# Shaping a nanobody against an antibiotic biosynthesis monooxygenase

The starting design is a nanobody that rests its three binding loops, CDR1, CDR2 and CDR3, and part of its framework against helices of the target, an antibiotic biosynthesis monooxygenase from Erythrobacteraceae. Structures and outcomes alike are computed, not measured, with each change judged by how a model rates the interface.

Target sequence: MIVVIGSFRIPPSMVDVMRPVMEAMMNGSRAEEGCIEYTYALDAFDPGLVRVIEKWRDKQALEAHLRTVHIAEWRAQCSALAVSDRELTGYETKDDGFHF

Starting design: EVQLVESGGGLVQAGESLRLSCAASGSISKYNVMGWYRQPPGKQREGVAAINTDNNAVYAESVKGRFAISKANAKNTVYLQMNSLRPEDTAVYYCKVLRVLSSYWGQGTQVTVSS

Here is the predicted structure of the unmutated complex.
């Protein structure tokens, strides 16, 4: 399994404008074969910070995601809407983890 | 604001080709991304192909190498060439154009591929 963790920034005044854009990206990604989780979450204490959590079945699923139509749309919108400071890190896990 | 009309759908046999056209009522040069989506029977709408203003194209894995997206700005038209059609390509195909916060959809054209 591939786990992706990271963040990006939007201007705090643009959060409401970006909400439907982020929703479309999440819905498109969640419909992909091999997507286990795709979540954008607003940070509770930093108004412009968006936390990113993704889970993919394998590296091939993540690579296919990077070539999708909704990623092409997302990139065009991010460029136009002053999204900044994007930092994502991928981790390959050996199993599904453990539950508490 | 812009009207999109798809055409070129129909009933074909597996292995045949179709060319879809999406005629826009206005200039397509102002949209950042233009693309095709499809909705198979009983399934959610999925992205098939998209092209940006720089003519860079992306494709769903299921259609890569078989489908080709193109545009003609002078004709305000986006095309989808569909080769080597399979029964699983059966869907309603929708044209979409996107500018930043605005997107517009066509009404769809049916493609049915029989085995």
């Amino acid at each position: 399994m591939i786990v992706v963790i990271g963040s990006f920034r939007i201007p705090p005044s643009m959060v409401d404008v970006m909400r439907p854009v982020m929703e479309a990206m999440m819905n498109g990604s969640r419909a992909e074969e091999g997507c286990i989780e795709y979540t954008y979450a607003l940070d509770a204490f930093d108004p412009g910070l968006v936390r990113v959590i993704e889970k993919w079945r394998d590296k091939q699923a993540l690579e296919a995601h990077l070539r999708t139509v909704h990623i092409a749309e997302w990139r065009a919108q991010c460029s136009a809407l002053a999204v900044s400071d994007r930092e994502l890190t991928g981790y390959e896990t050996k199993d599904d983890g453990f539950h508490f | 604001e812009v009207q999109l009309v798809e055409s070129g759908g129909g009933l074909v046999q597996a292995g045949e080709s179709l060319r879809l056209s999406c005629a826009a009522s206005g200039s397509i040069s102002k949209y950042n991304v233009m693309g095709w989506y499809r909705q198979p029977p009983g399934k959610q709408r999925e992205g098939v192909a998209a092209i940006n203003t720089d003519n860079n194209a992306v494709y769903a894995e299921s259609v890569k190498g078989r489908f080709a997206i193109s545009k003609a700005n002078a004709k305000n038209t986006v095309y989808l060439q569909m080769n080597s059609l399979r029964p699983e390509d059966t869907a309603v195909y929708y044209c979409k154009v996107l500018r930043v916060l605005s997107s517009y959809w066509g009404q769809g054209t049916q493609v049915t591929v029989s085995s």

Residues are numbered sequentially along each chain, not by an antibody scheme. The binder's Tyr37, Ala50 and Val58 lie against the target's Val69. The target's Glu73 takes a hydrogen bond from Tyr37, forms a salt bridge with Lys96, and touches Val33 and Leu98. In CDR3, Leu98 and the backbone of Val100 meet the target's Gln77, while the side chains of Val100 and Leu101 cover its Val17, Ala80 and Leu81. The binder's Glu61 pairs with the target's Arg67, which also has the like charge of Lys64 nearby.

Each variant is made from the best design so far, called the working design, and compared with it.

## 1. Val58Ala

What happens when Val58Ala shortens a side chain in CDR2?

Prediction: The effect is negative, so valine stays. Val58 rests against the target's Val69, whereas the alanine variant has no reliable placement on the target. Alanine probably offers too little surface to this nonpolar neighbor.

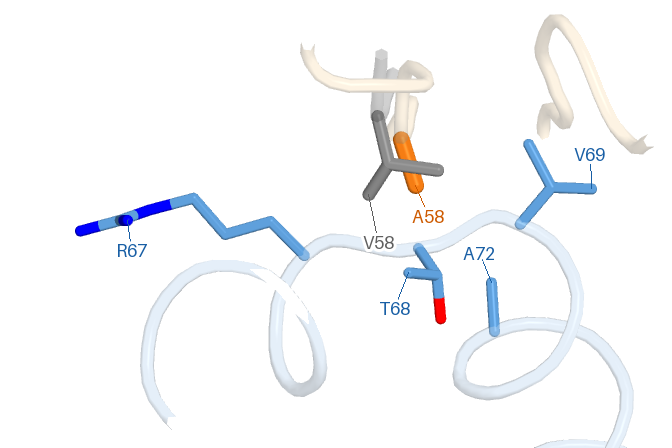
Val58Ala near the target's Arg67, Thr68, Val69 and Ala72, with the old side chain gray, the new one orange and target residues blue. The close-ups each come from a single predicted structure, whose polar contacts are dashed; a bond that most other predictions lack is treated as absent in the text.

## 2. Leu101His

How does CDR3 respond to the polar ring introduced by Leu101His?

Prediction: The change is deleterious and is dropped. Leu101 lies against the target's Val17 and Leu81; with histidine, the model cannot settle on a binding arrangement. These hydrocarbon side chains offer the ring no hydrogen-bond partner, which may explain the loss.

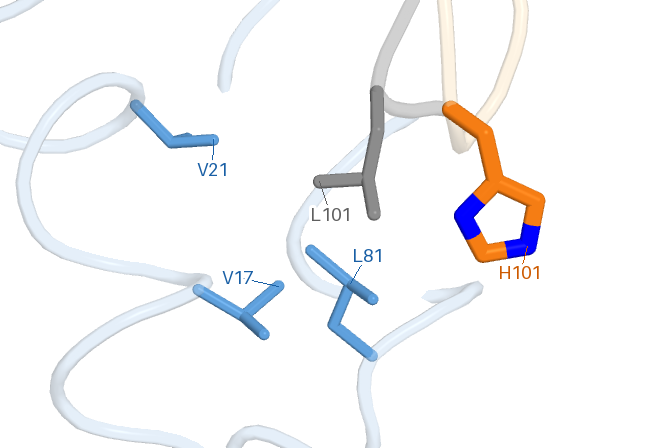
Leu101His, laid onto the earlier design's pose, with the target's Val17, Val21 and Leu81.

## 3. Ala50Ile, Lys96Ser and Leu101Trp

What comes of combining Ala50Ile in CDR2 with Lys96Ser and Leu101Trp in CDR3?

Prediction: The set is expected to destabilize the complex, and the starting design stands. Serine gives up the salt bridge to the target's Glu73, while isoleucine and tryptophan add bulk where the binder meets the target's Val69, Val17 and Leu81. The new contacts are uncertain, and no single change can be blamed.

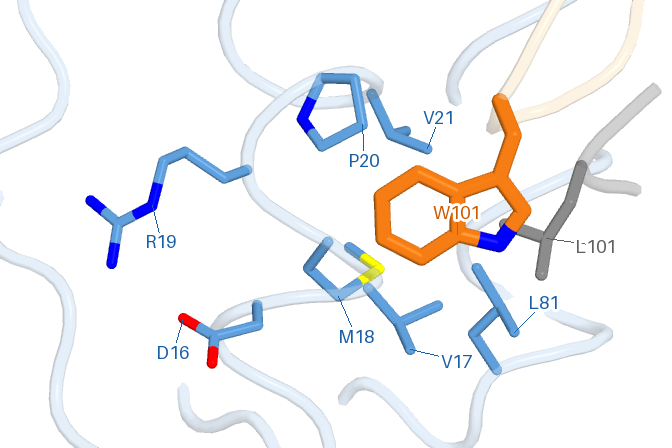
Leu101Trp, laid onto the earlier design's pose, with target residues including Val17, Pro20, Val21 and Leu81.

## 4. Tyr59Leu

What does Tyr59Leu, which replaces an aromatic ring in CDR2, do to the complex?

Prediction: The effect is positive, and this variant becomes the working design. Tyrosine and leucine both only graze the target's Arg67, so their contacts do not explain the gain. Neighboring Val58 now reaches the target's Arg67 and Ala72 as well as Val69, which may reflect a small shift in how the loop sits.

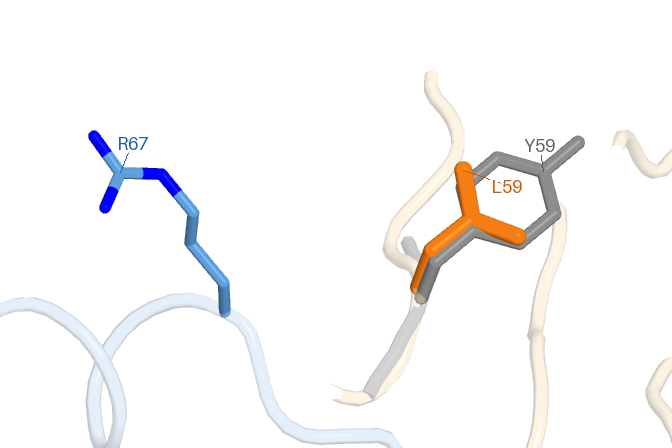
Tyr59Leu beside the target's Arg67.

## 5. Val58Leu and Leu101Ile

How do two exchanges among hydrophobic residues, Val58Leu and Leu101Ile, fare together?

Prediction: They bring a large computed loss, and neither is kept. Val58 fits against the target's Arg67, Val69 and Ala72, and Leu101 against its Val17 and Leu81, but the variant finds no dependable pose. Both sites stay nonpolar, so length or branching may be the issue, at either position or both.

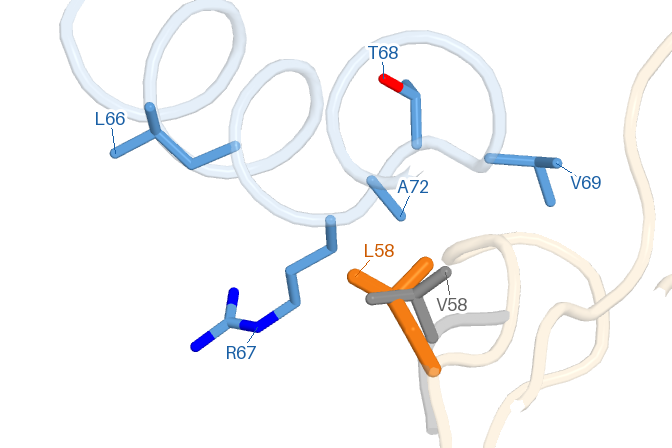
Val58Leu with the target's Leu66, Arg67, Thr68, Val69 and Ala72.

## 6. Val58Asn, Leu98Ile and Val100Phe

What follows when Val58Asn in CDR2 accompanies Leu98Ile and Val100Phe in CDR3?

Prediction: The combination is strongly deleterious, leaving the working design as it is. Asparagine brings an amide to the patch around the target's Val69, isoleucine reshapes a residue lying on its Glu73 and Gln77, and phenylalanine enlarges one touching its Ala80 and Leu81. Any of these could disturb the fit, and the model offers no trustworthy arrangement to tell them apart.

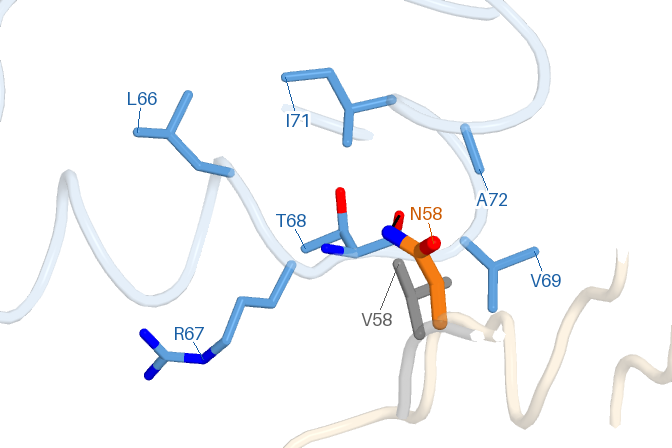
Val58Asn with nearby target residues, including Arg67, Val69 and Ala72.

## 7. Asn32Leu

What is the effect of Asn32Leu, which trades an amide for a hydrocarbon in CDR1?

Prediction: The change is expected to stabilize the complex and is carried forward. Asn32 only brushes the target's Ala76, whereas leucine nestles against Ala76, Gln77 and Ala80. Alanines leave a shallow, nonpolar surface on a helix, and covering it plausibly accounts for the gain.

CDR3 adjusts too. The backbones of Arg99 and Leu101 take over from Val100 in hydrogen bonding to the target's Gln77. Val100 also leaves the target's Ala80, and Lys96 now lies against its salt-bridge partner, Glu73.

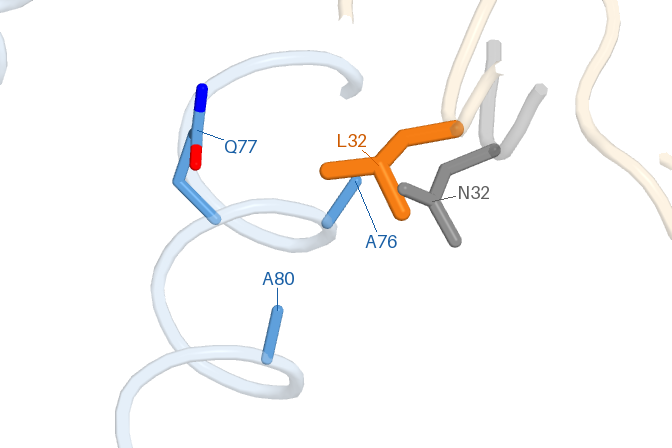
Asn32Leu with the target's Ala76, Gln77 and Ala80.

## 8. Leu98His

How does the working design respond to Leu98His in CDR3?

Prediction: The effect is strongly negative, and leucine remains. Leu98 lies across the target's Glu73 and Gln77. Histidine could in principle hydrogen bond to both, but this variant cannot be placed with confidence. Polar partners nearby are apparently not enough in this setting.

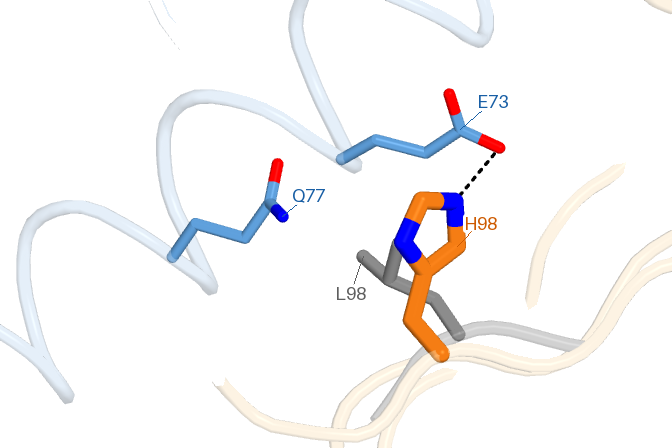
Leu98His with the target's Glu73 and Gln77.

## 9. Leu59Phe and Lys96Leu

What results from pairing Leu59Phe in CDR2 with Lys96Leu in CDR3?

Prediction: The pair is expected to destabilize the complex severely and is set aside. Leu59 hardly reaches the target, while Lys96 both touches the target's Glu73 and balances its charge, which leucine cannot do. That makes the lost salt bridge the likelier cause, though the pose is unresolved and phenylalanine may contribute.

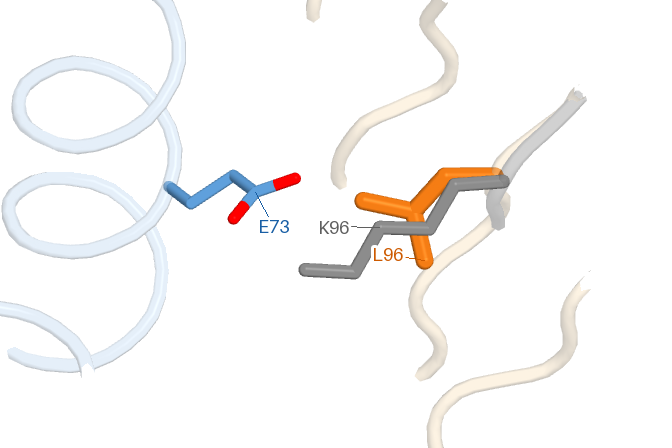
Lys96Leu, laid onto the earlier design's pose, with the target's Glu73.

## 10. Val33Ile

What difference does the extra carbon of Val33Ile make in CDR1?

Prediction: It causes a large computed loss, so valine is retained. Val33 sits against the target's Glu73, and with isoleucine no convincing complex emerges. The longer side chain may be hard to accommodate among its present neighbors, but the contacts do not establish why.

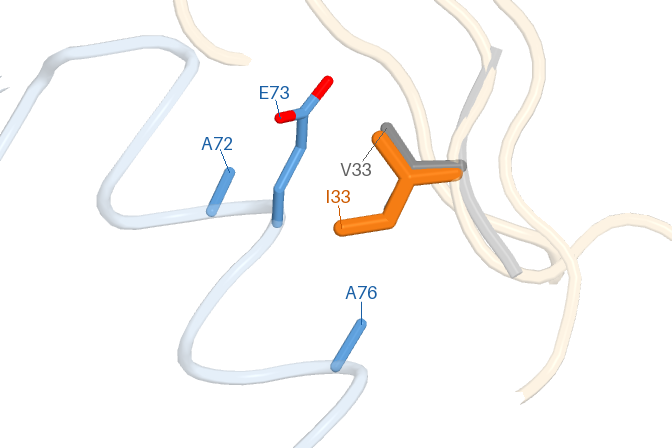
Val33Ile, laid onto the earlier design's pose, with the target's Ala72, Glu73 and Ala76.

## 11. Val58Gly

What happens when Val58Gly removes a CDR2 side chain altogether?

Prediction: The change is strongly deleterious and is discarded. Glycine has nothing to replace valine's contacts with the target's Arg67, Val69 and Ala72, and the binder's placement becomes uncertain. Together with the alanine variant, this suggests that position 58 needs some bulk.

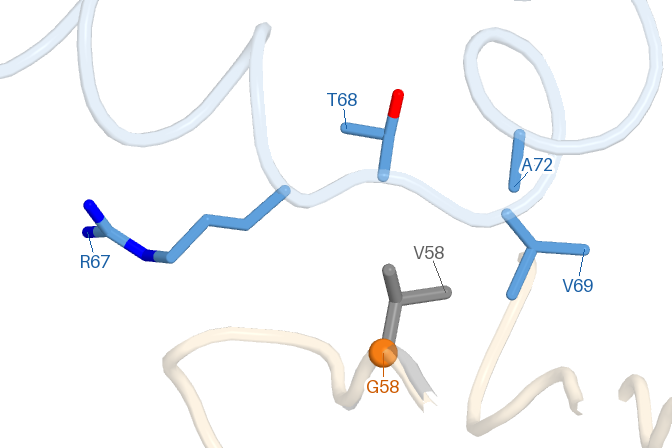
Val58Gly, laid onto the earlier design's pose, with the target's Arg67, Thr68, Val69 and Ala72.

## 12. Leu32Val, Leu98Phe and Arg99Glu

How do Leu32Val in CDR1 and Leu98Phe and Arg99Glu in CDR3 act together?

Prediction: Their joint effect is strongly negative, and none is adopted. Valine shortens the side chain covering the target's Ala76, Gln77 and Ala80, and phenylalanine puts a large ring by its Glu73. Glutamate reverses the charge of a residue whose backbone bonds to Gln77. With no reliable pose, their shares of the loss remain unknown.

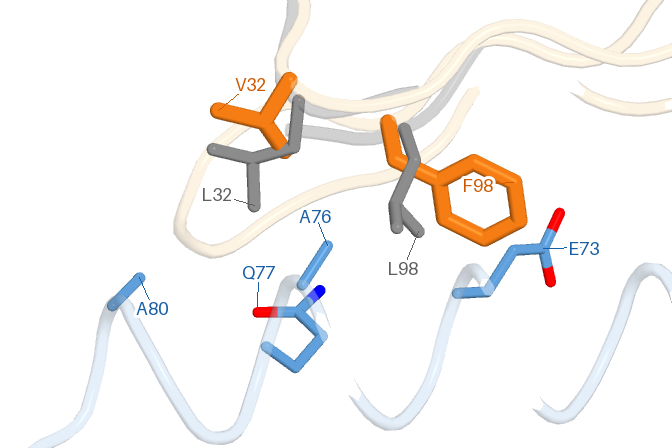
Leu32Val and Leu98Phe, laid onto the earlier design's pose, with the target's Glu73, Ala76, Gln77 and Ala80.

## 13. Val58Thr and Leu101Gly

What comes of Val58Thr in CDR2 together with Leu101Gly in CDR3?

Prediction: The pair is beneficial and enters the working design. Threonine, branched like valine and similar in size, keeps contact with the target's Val69 and Ala72 but lets go of Arg67. Glycine gives up the target's Val17 and Leu81 while preserving the backbone hydrogen bond to Gln77.

Elsewhere, Tyr37 now packs against the target's Glu73, Val100 regains Ala80, and Ala50 parts from Val69. Glycine's flexibility may help CDR3 settle, although neither change can claim the gain alone.

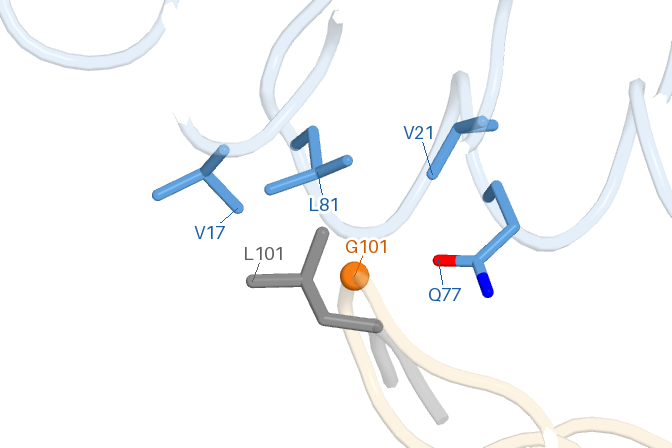
Leu101Gly with the target's Val17, Val21, Gln77 and Leu81.

## 14. Lys96Ser

What does Lys96Ser do as the only change?

Prediction: It is expected to destabilize the complex greatly, so lysine stays. Serine is too short to reproduce lysine's packing against the target's Glu73 and has no charge for the salt bridge, and the variant has no secure pose. This isolates a change previously seen only in company, supporting a long, positive side chain here.

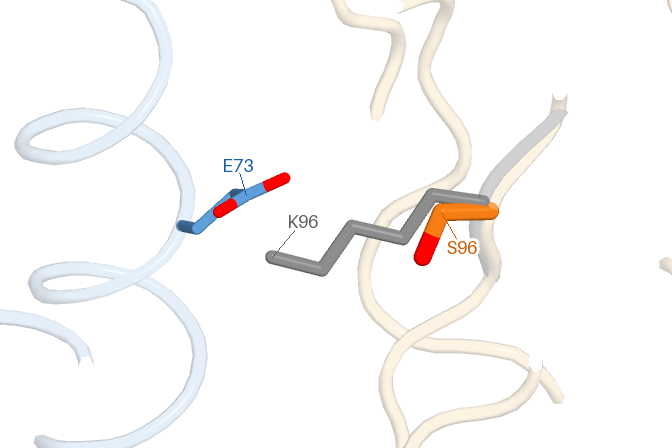
Lys96Ser, laid onto the earlier design's pose, with the target's Glu73.

## 15. Val33Ile, Leu98His and Arg99Leu

How does the working design respond to Val33Ile, Leu98His and Arg99Leu at once?

Prediction: The result is a computed gain, and all three are kept. Ile33 extends valine's contact with the target's Glu73 to Ala72 and Ala76. His98 lies against Glu73, as leucine does, and adds hydrogen bonds to both Glu73 and Gln77. Leu99 preserves the backbone bond to Gln77, and Ser102 gains one.

Val33Ile and Leu98His each give a large predicted loss when made alone in an earlier design. Their value may depend on each other, on Leu99, or on the intervening Thr58 and Gly101; these variants cannot distinguish the possibilities.

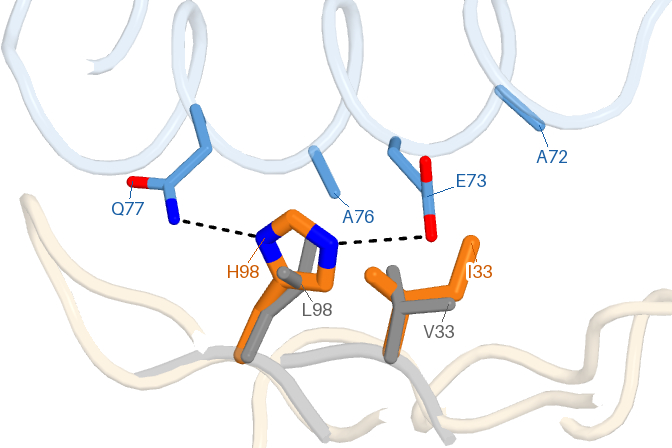
Val33Ile and Leu98His with the target's Ala72, Glu73, Ala76 and Gln77.

## 16. Ser102Lys

What happens when Ser102Lys adds a positive charge to CDR3?

Prediction: The change is about neutral, and the working design keeps serine. Ser102 bonds through its backbone to the target's Gln77, whereas lysine makes only glancing contact there. That bond seems dispensable, perhaps because other CDR3 residues also engage Gln77.

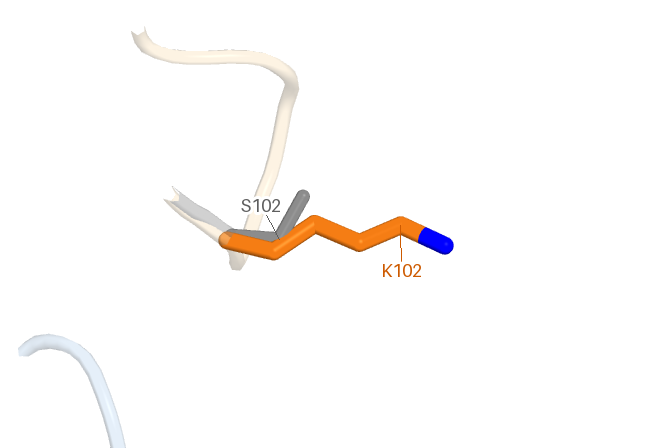
Ser102Lys, with no target residue close enough to be drawn.

## What this target wants from a binder

The best design is variant 15, which carries Asn32Leu, Val33Ile, Val58Thr, Tyr59Leu, Leu98His, Arg99Leu and Leu101Gly. Its interface is modelled with confidence and is predicted to be far better than that of the starting design.

Final design: EVQLVESGGGLVQAGESLRLSCAASGSISKYLIMGWYRQPPGKQREGVAAINTDNNATLAESVKGRFAISKANAKNTVYLQMNSLRPEDTAVYYCKVHLVGSSYWGQGTQVTVSS

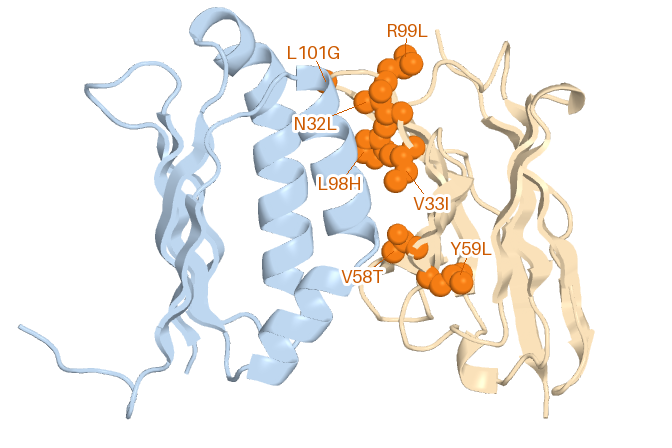
The whole final complex, with the target pale blue, the binder pale orange and the side chains that differ from the start as orange spheres.

The predictions favor surrounding the target's Glu73 with a positive lysine at binder position 96 and hydrogen-bonding partners at Tyr37 and, in the final setting, His98. The target's Gln77 is met by His98 and the CDR3 backbone, where position 101 needs no side chain when paired with Thr58.

Along the same helical face, they favor nonpolar cover: Leu32 over the target's Ala76 and Ala80, Ile33 by its Ala72 and Ala76, and Val100 against its Ala80 and Leu81. Position 58 suits a compact, branched valine or threonine beside the target's Val69. At the edge, Glu61 retains its salt bridge to the target's Arg67, and leucine is preferred to tyrosine at 59 for unclear reasons.

The predictions argue against removing Lys96, shrinking position 58 to alanine or glycine, and placing histidine at 101. They also caution against introducing Ile33 or His98 alone, since here they appear in an improved design only together, alongside Leu99, Thr58 and Gly101.